# Mutating a minibinder against an Algoriphagus protein

The target is a putative ATP-dependent zinc protease domain-containing protein from Algoriphagus.

Target sequence: MEKKIIGRKEKISIPEFDLKLAWAKVDTGAYTSSIHAENIQVVEKEGKKVLCFQVLMPDHKSYTGKTLEFEKFREKRVKNSFGQAESRYLIEITFKFAGEEYPAEFTLSDRSSMRNAILLGRKILRNRFLVDVSGFNLAKIYRKKETKV

Starting binder: GKIDIGITGMMVFVAYEDDNGKETFVEVFIEEDENGKWRIVLAYKGKQYILASGLTKSEARRILREIAKIMKKYKSAAKAIIEVAKFIKKVAQ

A model of the two together, with the target as the first chain:
């Protein structure tokens, strides 16, 4: 079974976020994928818990400022790199990448001090891709098969 | 040529596409050194170049925003790098 070859930086789309062909770092050192989000909070609306946030940051080309709302999400208590406990929220989105489309889980966090706003971990990539660490935007050749959004 | 840019508060990167579809990738980012001072680094063709150092975080972020404007303005990596270098020379004086 041939796997598609991708580089260390690639473009992805996430329709739920109105995110089209946004740069992401392919991070084989990470298991889970993540996207920078701000003002992450859980509120009650009509008796339901709703996860609210904005994705990316104002300086980002794809930033809309829209508050996104998800009723289906997971919460996970994790330790940060300093050993402090913090909550991380995970949601399932439609992942469009390299001519493929499948549901995938992303962690939301406030990553304002990070160089890359979007990271693709091994879970979303395994069994589908080989990574050429010297390349970038290699997956563009596969997008010719994608339907216009 | 065409460009495609990604910006965060800590990095700007651009893919510059020439008329043959060949892409050249330029990254400029800021980072803190071991003394708590900040520097600006350009990464290009597998090499890194320190453009400025000894800055505060606020100064580094301000300069990075100006660099992002310059990198958006030009359609080739070579021209963009030259103009970033000229800008850095001016702010170092």
């Amino acid at each position: 079974m041939e796997k598609k070859i991708i580089g260390r930086k690639e473009k992805i789309s996430i329709p739920e976020f109105d995110l089209k062909l946004a740069w992401a770092k392919v991070d084989t050192g990470a298991y889970t994928s993540s996207i920078h989000a701000e003002n992450i909070q859980v509120v009650e609306k009509e008796g339901k818990k709703v996860l609210c946030f904005q994705v990316l940051m104002p300086d980002h080309k794809s930033y809309t400022g829209k508050t996104l709302e998800f009723e289906k999400f997971r919460e996970k208590r994790v330790k940060n790199s300093f050993g402090q406990a913090e909550s991380r929220y995970l949601i399932e989105i439609t992942f469009k990448f390299a001519g493929e489309e499948y549901p995938a889980e992303f962690t939301l966090s406030d990553r304002s001090s990070m160089r890359n706003a979007i990271l693709l971990g091994r879970k979303i990539l395994r069994n589908r891709f080989l990574v050429d660490v010297s390349g970038f935007n290699l997956a563009k050749i596969y997008r010719k098969k994608e339907t216009k959004v | 040529g065409k460009i495609d840019i990604g910006i965060t508060g800590m990095m700007v990167f651009v893919a510059y596409e020439d008329d043959n579809g060949k892409e050249t990738f330029v990254e400029v980012f800021i980072e803190e050194d071991e003394n708590g001072k900040w520097r600006i680094v350009l990464a290009y063709k597998g090499k890194q170049y320190i453009l400025a150092s000894g800055l505060t975080k606020s100064e580094a972020r301000r300069i990075l925003r100006e660099i992002a404007k310059i990198m958006k303005k030009y359609k080739s990596a070579a021209k963009a790098i030259i103009e970033v270098a000229k800008f850095i020379k001016k702010v170092a004086q």

All structures and binding outcomes here are computed predictions, with no experiments behind them.

## Round 1: Glu23Arg and Phe25Leu

Q: In the binder's third strand, Glu23 hydrogen-bonds to target Asn137 and pairs with Lys140, while Phe25 rests on Phe136. How should Glu23Arg with Phe25Leu rank against the starting design?

A: Far below it in predicted binding, with no reliable pose. Charge reversal beside Lys140 and lost aromatic packing could each contribute.

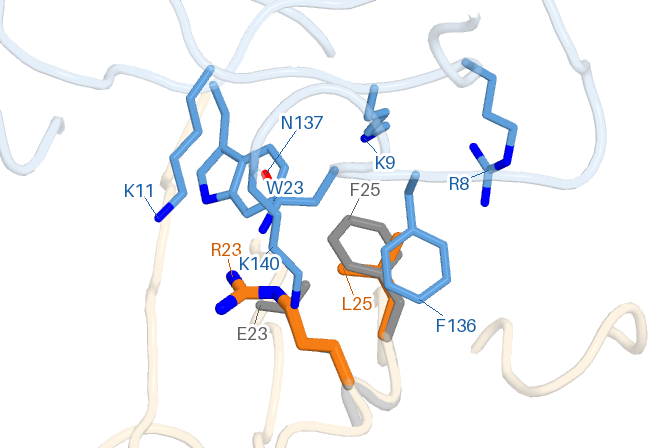
Glu23Arg and Phe25Leu overlaid on the earlier pose near Phe136, Asn137 and Lys140, with old side chains gray, new ones orange and target residues blue. Only one of the repeated predictions is pictured each time, with dashes for its possible hydrogen bonds; the text goes by what most predictions agree on, which may be fewer bonds.

## Round 2: Ile7Leu and Glu23Phe

Q: First-strand Ile7 grazes target Asp59 and His60, and Glu23 holds Asn137 and Lys140. Does Ile7Leu with Glu23Phe bind more tightly?

A: No, predicted binding is weaker and the pose uncertain. Phenylalanine cannot replace glutamate's polar bonds, though Ile7Leu may also matter.

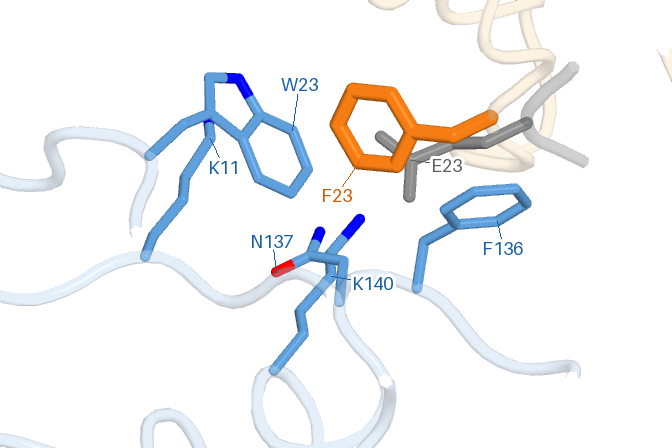
Glu23Phe near target Asn137 and Lys140.

## Round 3: Phe25Lys

Q: Binder Phe25 lies against target Phe136. What does Phe25Lys do to affinity?

A: It lowers predicted affinity sharply, leaving no dependable pose. A flexible, charged chain is probably a poor substitute for a ring against Phe136.

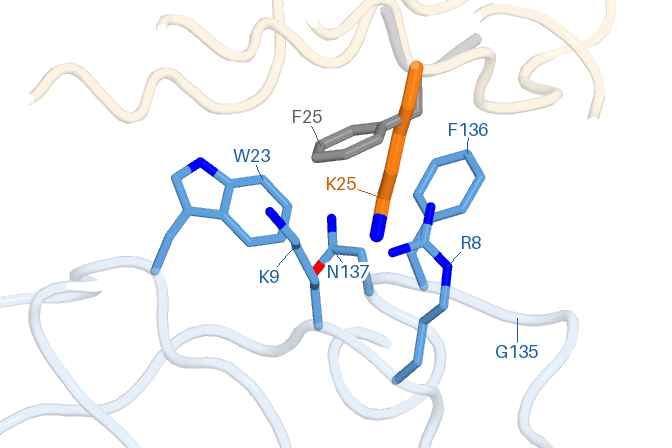
Phe25Lys overlaid on the earlier pose near target Phe136.

## Round 4: Ile5Leu and Glu31Ile

Q: First-strand Ile5 brushes target Trp23 and Lys61, and third-strand Glu31 forms a salt bridge with Arg115. Where does Ile5Leu with Glu31Ile rank?

A: Far below the starting design in the prediction, without a settled pose. Isoleucine cannot keep the salt bridge, but either mutation could be responsible.

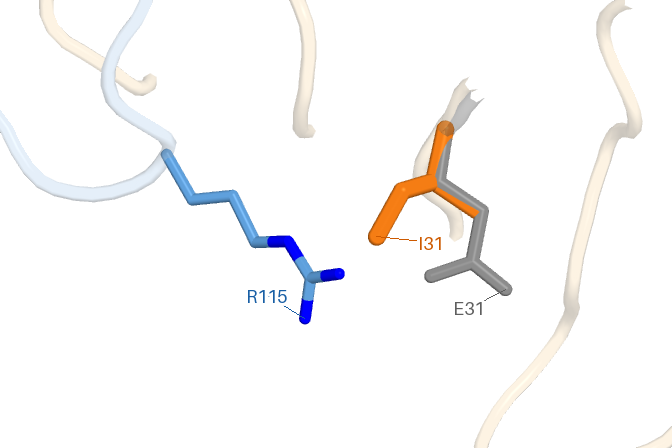
Glu31Ile overlaid on the earlier pose near target Arg115.

## Round 5: Asp4Thr and Phe13Val

Q: First-strand Asp4 pairs with target Lys11 and Lys61 and touches Trp23. Second-strand Phe13 lies against Lys9 and Trp23. Does Asp4Thr with Phe13Val tighten binding?

A: No, predicted binding is much weaker, and no clear pose emerges. Losing both a negative charge and a ring around Trp23 is the likely cause.

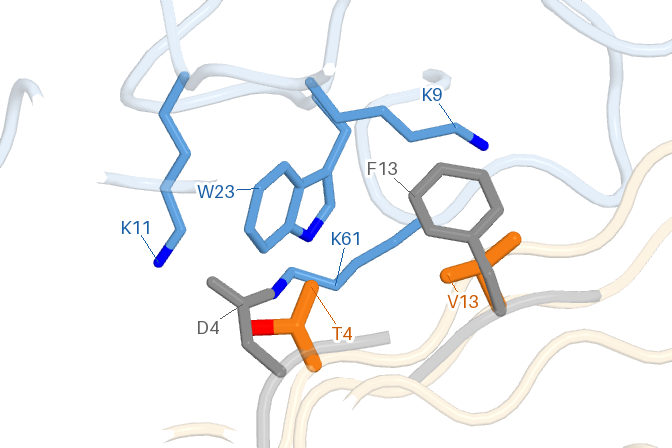
Asp4Thr and Phe13Val overlaid on the earlier pose near target Lys9, Lys11, Trp23 and Lys61.

## Round 6: Ile5Gln

Q: Binder Ile5 only skims target Trp23 and Lys61. What does Ile5Gln do to affinity?

A: Predicted affinity falls steeply, and the pose becomes unreliable. Such slight contacts do not explain the drop.

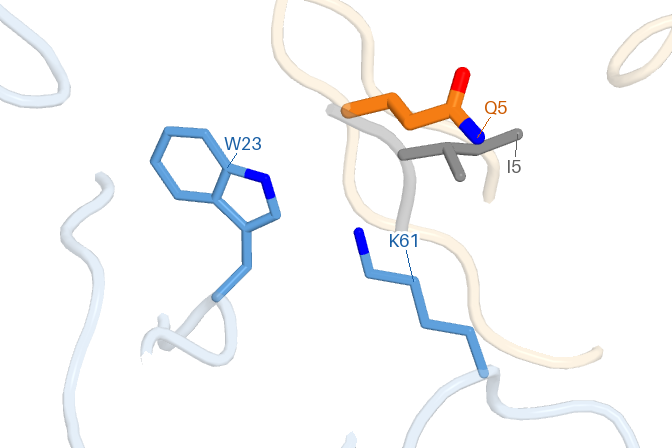
Ile5Gln near target Trp23 and Lys61.

## Round 7: Ile5Ser and Ile7Gln

Q: Binder Ile5 lightly touches target Trp23 and Lys61, as Ile7 does Asp59 and His60. How should Ile5Ser with Ile7Gln rank?

A: About level in predicted binding, so the starting design stays. Ser5 makes a backbone hydrogen bond to Lys61, Gln7 remains marginal, and Asp4 loses its packing on Trp23. Gain and loss may cancel, and polarity alone seems not to explain the Ile5Gln result.

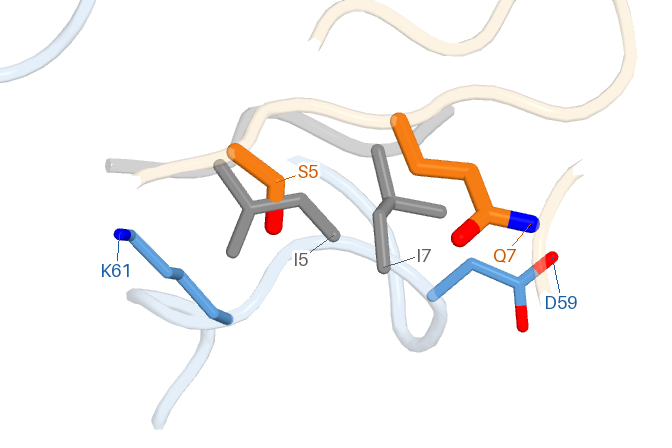
Ile5Ser and Ile7Gln near target Asp59 and Lys61.

## Round 8: Thr8Tyr and Met11Glu

Q: First-strand Thr8 hydrogen-bonds to the backbone of target Arg115, and second-strand Met11 leans on that arginine. Does Thr8Tyr with Met11Glu bind more tightly?

A: No, it is predicted to bind far more weakly, with no trustworthy pose. Tyrosine may be too large, or glutamate may pack less well than methionine despite its complementary charge.

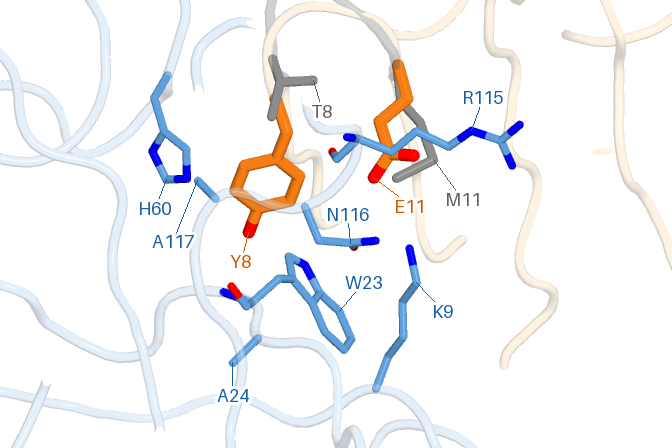
Thr8Tyr and Met11Glu overlaid on the earlier pose near target Arg115, Asn116 and Ala117.

## Round 9: Ile5Val and Glu27Arg

Q: Binder Ile5 sits at the fringe of target Trp23 and Lys61, while third-strand Glu27 pairs with Arg8 and Lys9. What do Ile5Val and Glu27Arg do to affinity?

A: They lower predicted affinity greatly and leave the pose unresolved. Arginine probably repels this positive patch, although position 5 is itself sensitive.

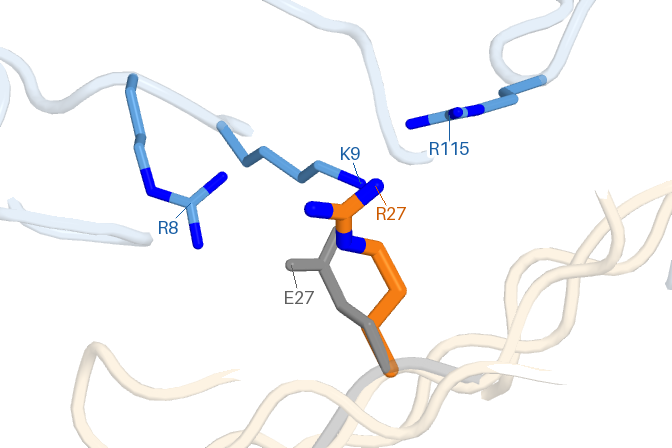
Glu27Arg overlaid on the earlier pose near target Arg8 and Lys9.

## Round 10: Glu27Gln and Glu31Tyr

Q: Binder Glu27 forms salt bridges with target Arg8 and Lys9, and Glu31 with Arg115. Where does Glu27Gln with Glu31Tyr rank?

A: Far below the starting design in predicted binding, with no convincing pose. Removing both acids plausibly weakens attraction to this basic surface.

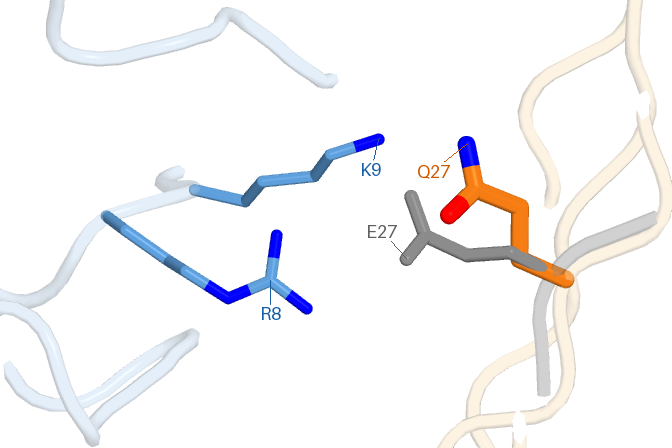
Glu27Gln overlaid on the earlier pose near target Arg8 and Lys9.

## Round 11: Ile40Val and Ala43Glu

Q: Ile40 and Ala43, in the binder's fourth strand, make no lasting target contact. Does Ile40Val with Ala43Glu bind more tightly?

A: Yes, predicted binding is tighter, and this becomes the best design so far. Glu43 forms a salt bridge with target Arg8, Val40 stays off the interface, and Glu31 loses its bridge to Arg115. The new charge pair is the likeliest reason, though neither mutation is tested alone.

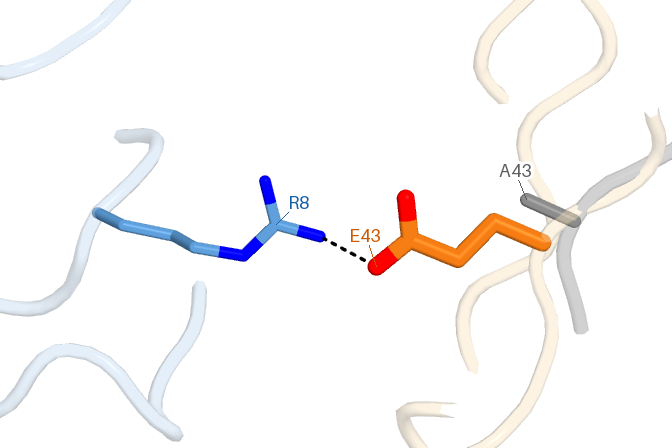
Ala43Glu near target Arg8.

## Round 12: Gly9Gln and Glu66Lys

Q: Binder loop residue Gly9 grazes target Asp59, and Glu66, in the first helix, has no persistent target contact. What do Gly9Gln and Glu66Lys do to affinity?

A: They raise predicted affinity, and both are kept. Gln9 only brushes Ser112 and Lys66 stays clear, but binder Thr8 now nestles against Asn116 and Ala117. The benefit may be indirect, through a better-seated loop, and cannot be assigned to either mutation.

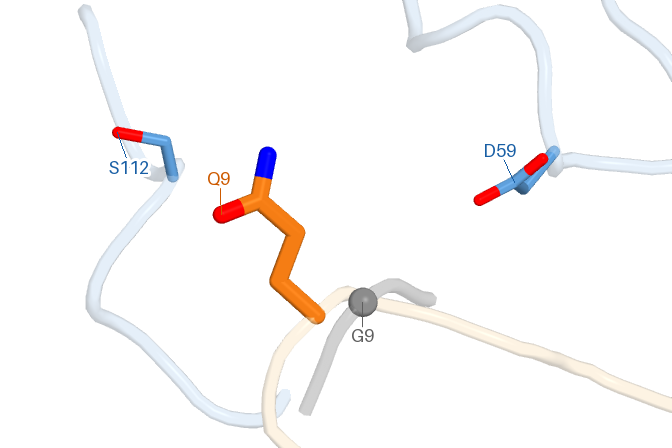
Gly9Gln near target Asp59 and Ser112.

## Round 13: Met10Asn

Q: Binder Met10 lies along the target loop formed by Ser113, Met114 and Arg115. How should Met10Asn rank against the best design so far?

A: About level in predicted binding, so Met10 stays. Asn10 hydrogen-bonds to the backbone of Ser112, Ser113 and Met114 and still packs against Met114. Binder Arg61 also bonds to the Ser112 backbone. These polar bonds seem to offset the lost packing.

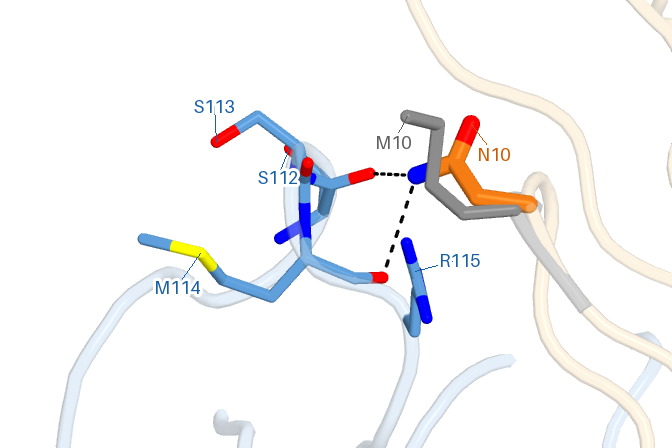
Met10Asn beside target Ser112 to Arg115.

## Round 14: Glu23Lys

Q: In the best design so far, Glu23 hydrogen-bonds to target Asn137. Does Glu23Lys bind more tightly?

A: No, predicted binding is far weaker and the pose doubtful. Like arginine and phenylalanine, lysine lacks a side-chain hydrogen-bond acceptor, and nearby Lys140 may also repel it.

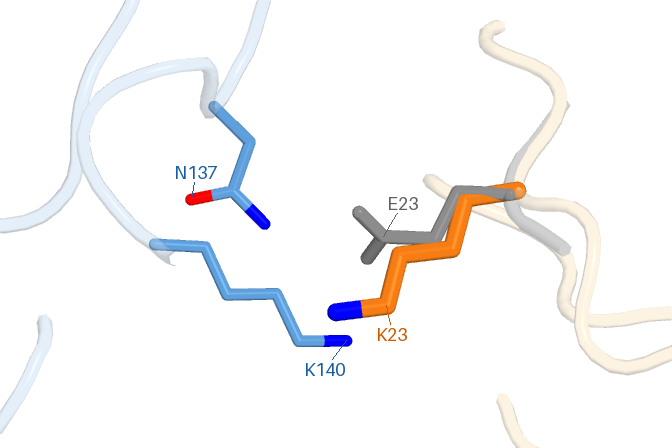
Glu23Lys overlaid on the earlier pose near target Asn137 and Lys140.

## Round 15: Met10Trp

Q: Binder Met10 packs along target Ser113, Met114 and Arg115. What does Met10Trp do to affinity?

A: It lowers predicted affinity sharply. Trp10 covers Ser112 through Arg115 and hydrogen-bonds to the Ser112 backbone, but binder Thr8 loses its packing on Asn116 and Ala117. The bulky ring may unseat the neighboring residues.

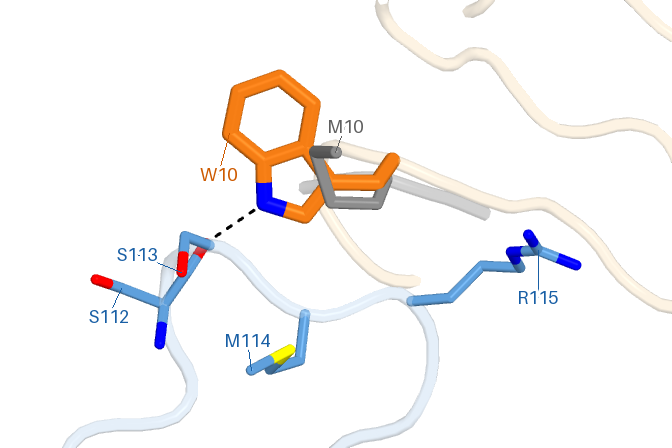
Met10Trp beside target Ser112 to Arg115.

## Round 16: Gly6Asp

Q: Gly6, in the binder's first strand, scarcely reaches target Trp23. Where does Gly6Asp rank?

A: Above the best design so far in predicted binding, and it is carried forward. Asp6 packs against Lys9 and Trp23, pairs with Lys9 and hydrogen-bonds to His60. Binder Glu27 gives up its Lys9 bridge, while Asp4 loses packing on Lys11 and Phe25 on Trp23. Filling the space beside glycine with a complementary charge apparently outweighs these losses.

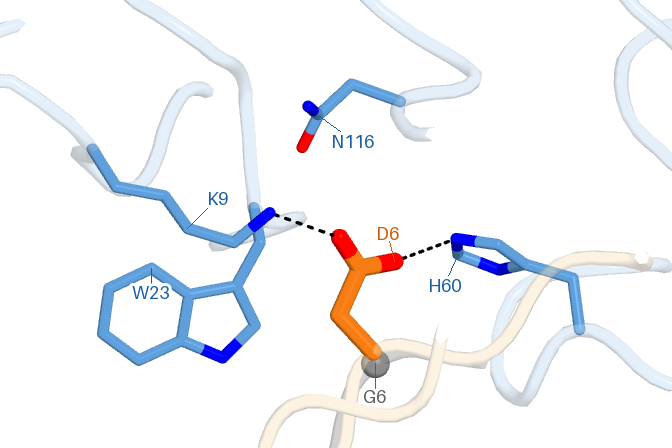
Gly6Asp near target Lys9, Trp23 and His60.

## Round 17: Phe13Leu

Q: Binder Phe13 now packs against target Lys9, Trp23 and Phe136. Does Phe13Leu bind more tightly?

A: No, predicted binding is much weaker. Leu13 keeps Trp23 and Phe136 but misses Lys9. Binder Asp6 loses its packing and salt bridge with Lys9, and Asp4 its packing on Trp23. Phe25 regains Trp23 and Glu27 pairs with Arg8 and Lys9 again, apparently without compensating. The ring probably helps hold Lys9 in place.

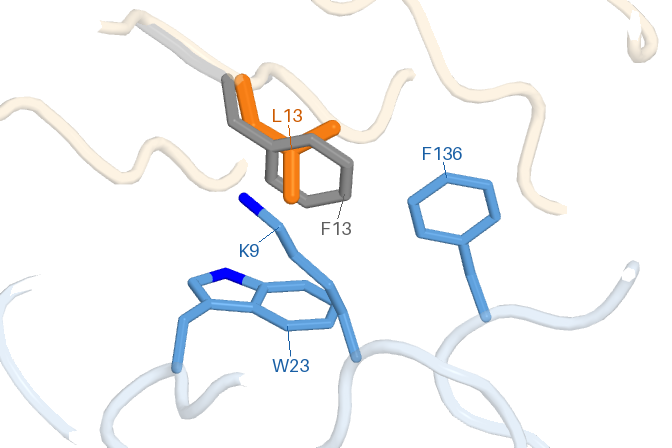
Phe13Leu near target Lys9, Trp23 and Phe136.

## What this target wants

The best design overall comes from round 16 and carries Gly6Asp, Gly9Gln, Ile40Val, Ala43Glu and Glu66Lys. It is predicted to bind far better than the starting design, with a confidently modelled interface.

Final binder: GKIDIDITQMMVFVAYEDDNGKETFVEVFIEEDENGKWRVVLEYKGKQYILASGLTKSEARRILRKIAKIMKKYKSAAKAIIEVAKFIKKVAQ

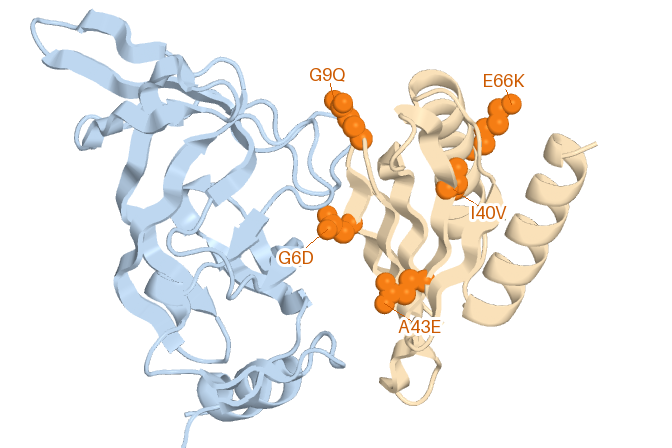
The final complex, with the target pale blue, the binder pale orange and mutated side chains as orange spheres.

The predictions favor acidic side chains facing the target's positive residues: binder Asp4 at Lys11 and Lys61, Asp6 at Lys9, Glu43 at Arg8, and Glu23 at Asn137 and Lys140. They also favor aromatic rings at binder positions 13 and 25, with Phe13 against target Lys9, Trp23 and Phe136, and Phe25 against Phe136.

Around target Arg115, the modelled interface uses a small polar Thr8 and packing from Met10, Met11 and Phe29. Asparagine serves about as well at position 10.

The predictions argue against positive charge at binder positions 23, 25 and probably 27, a smaller side chain at 13, and tryptophan at 10. Ile5 also calls for caution, since even a residue with little target contact can matter.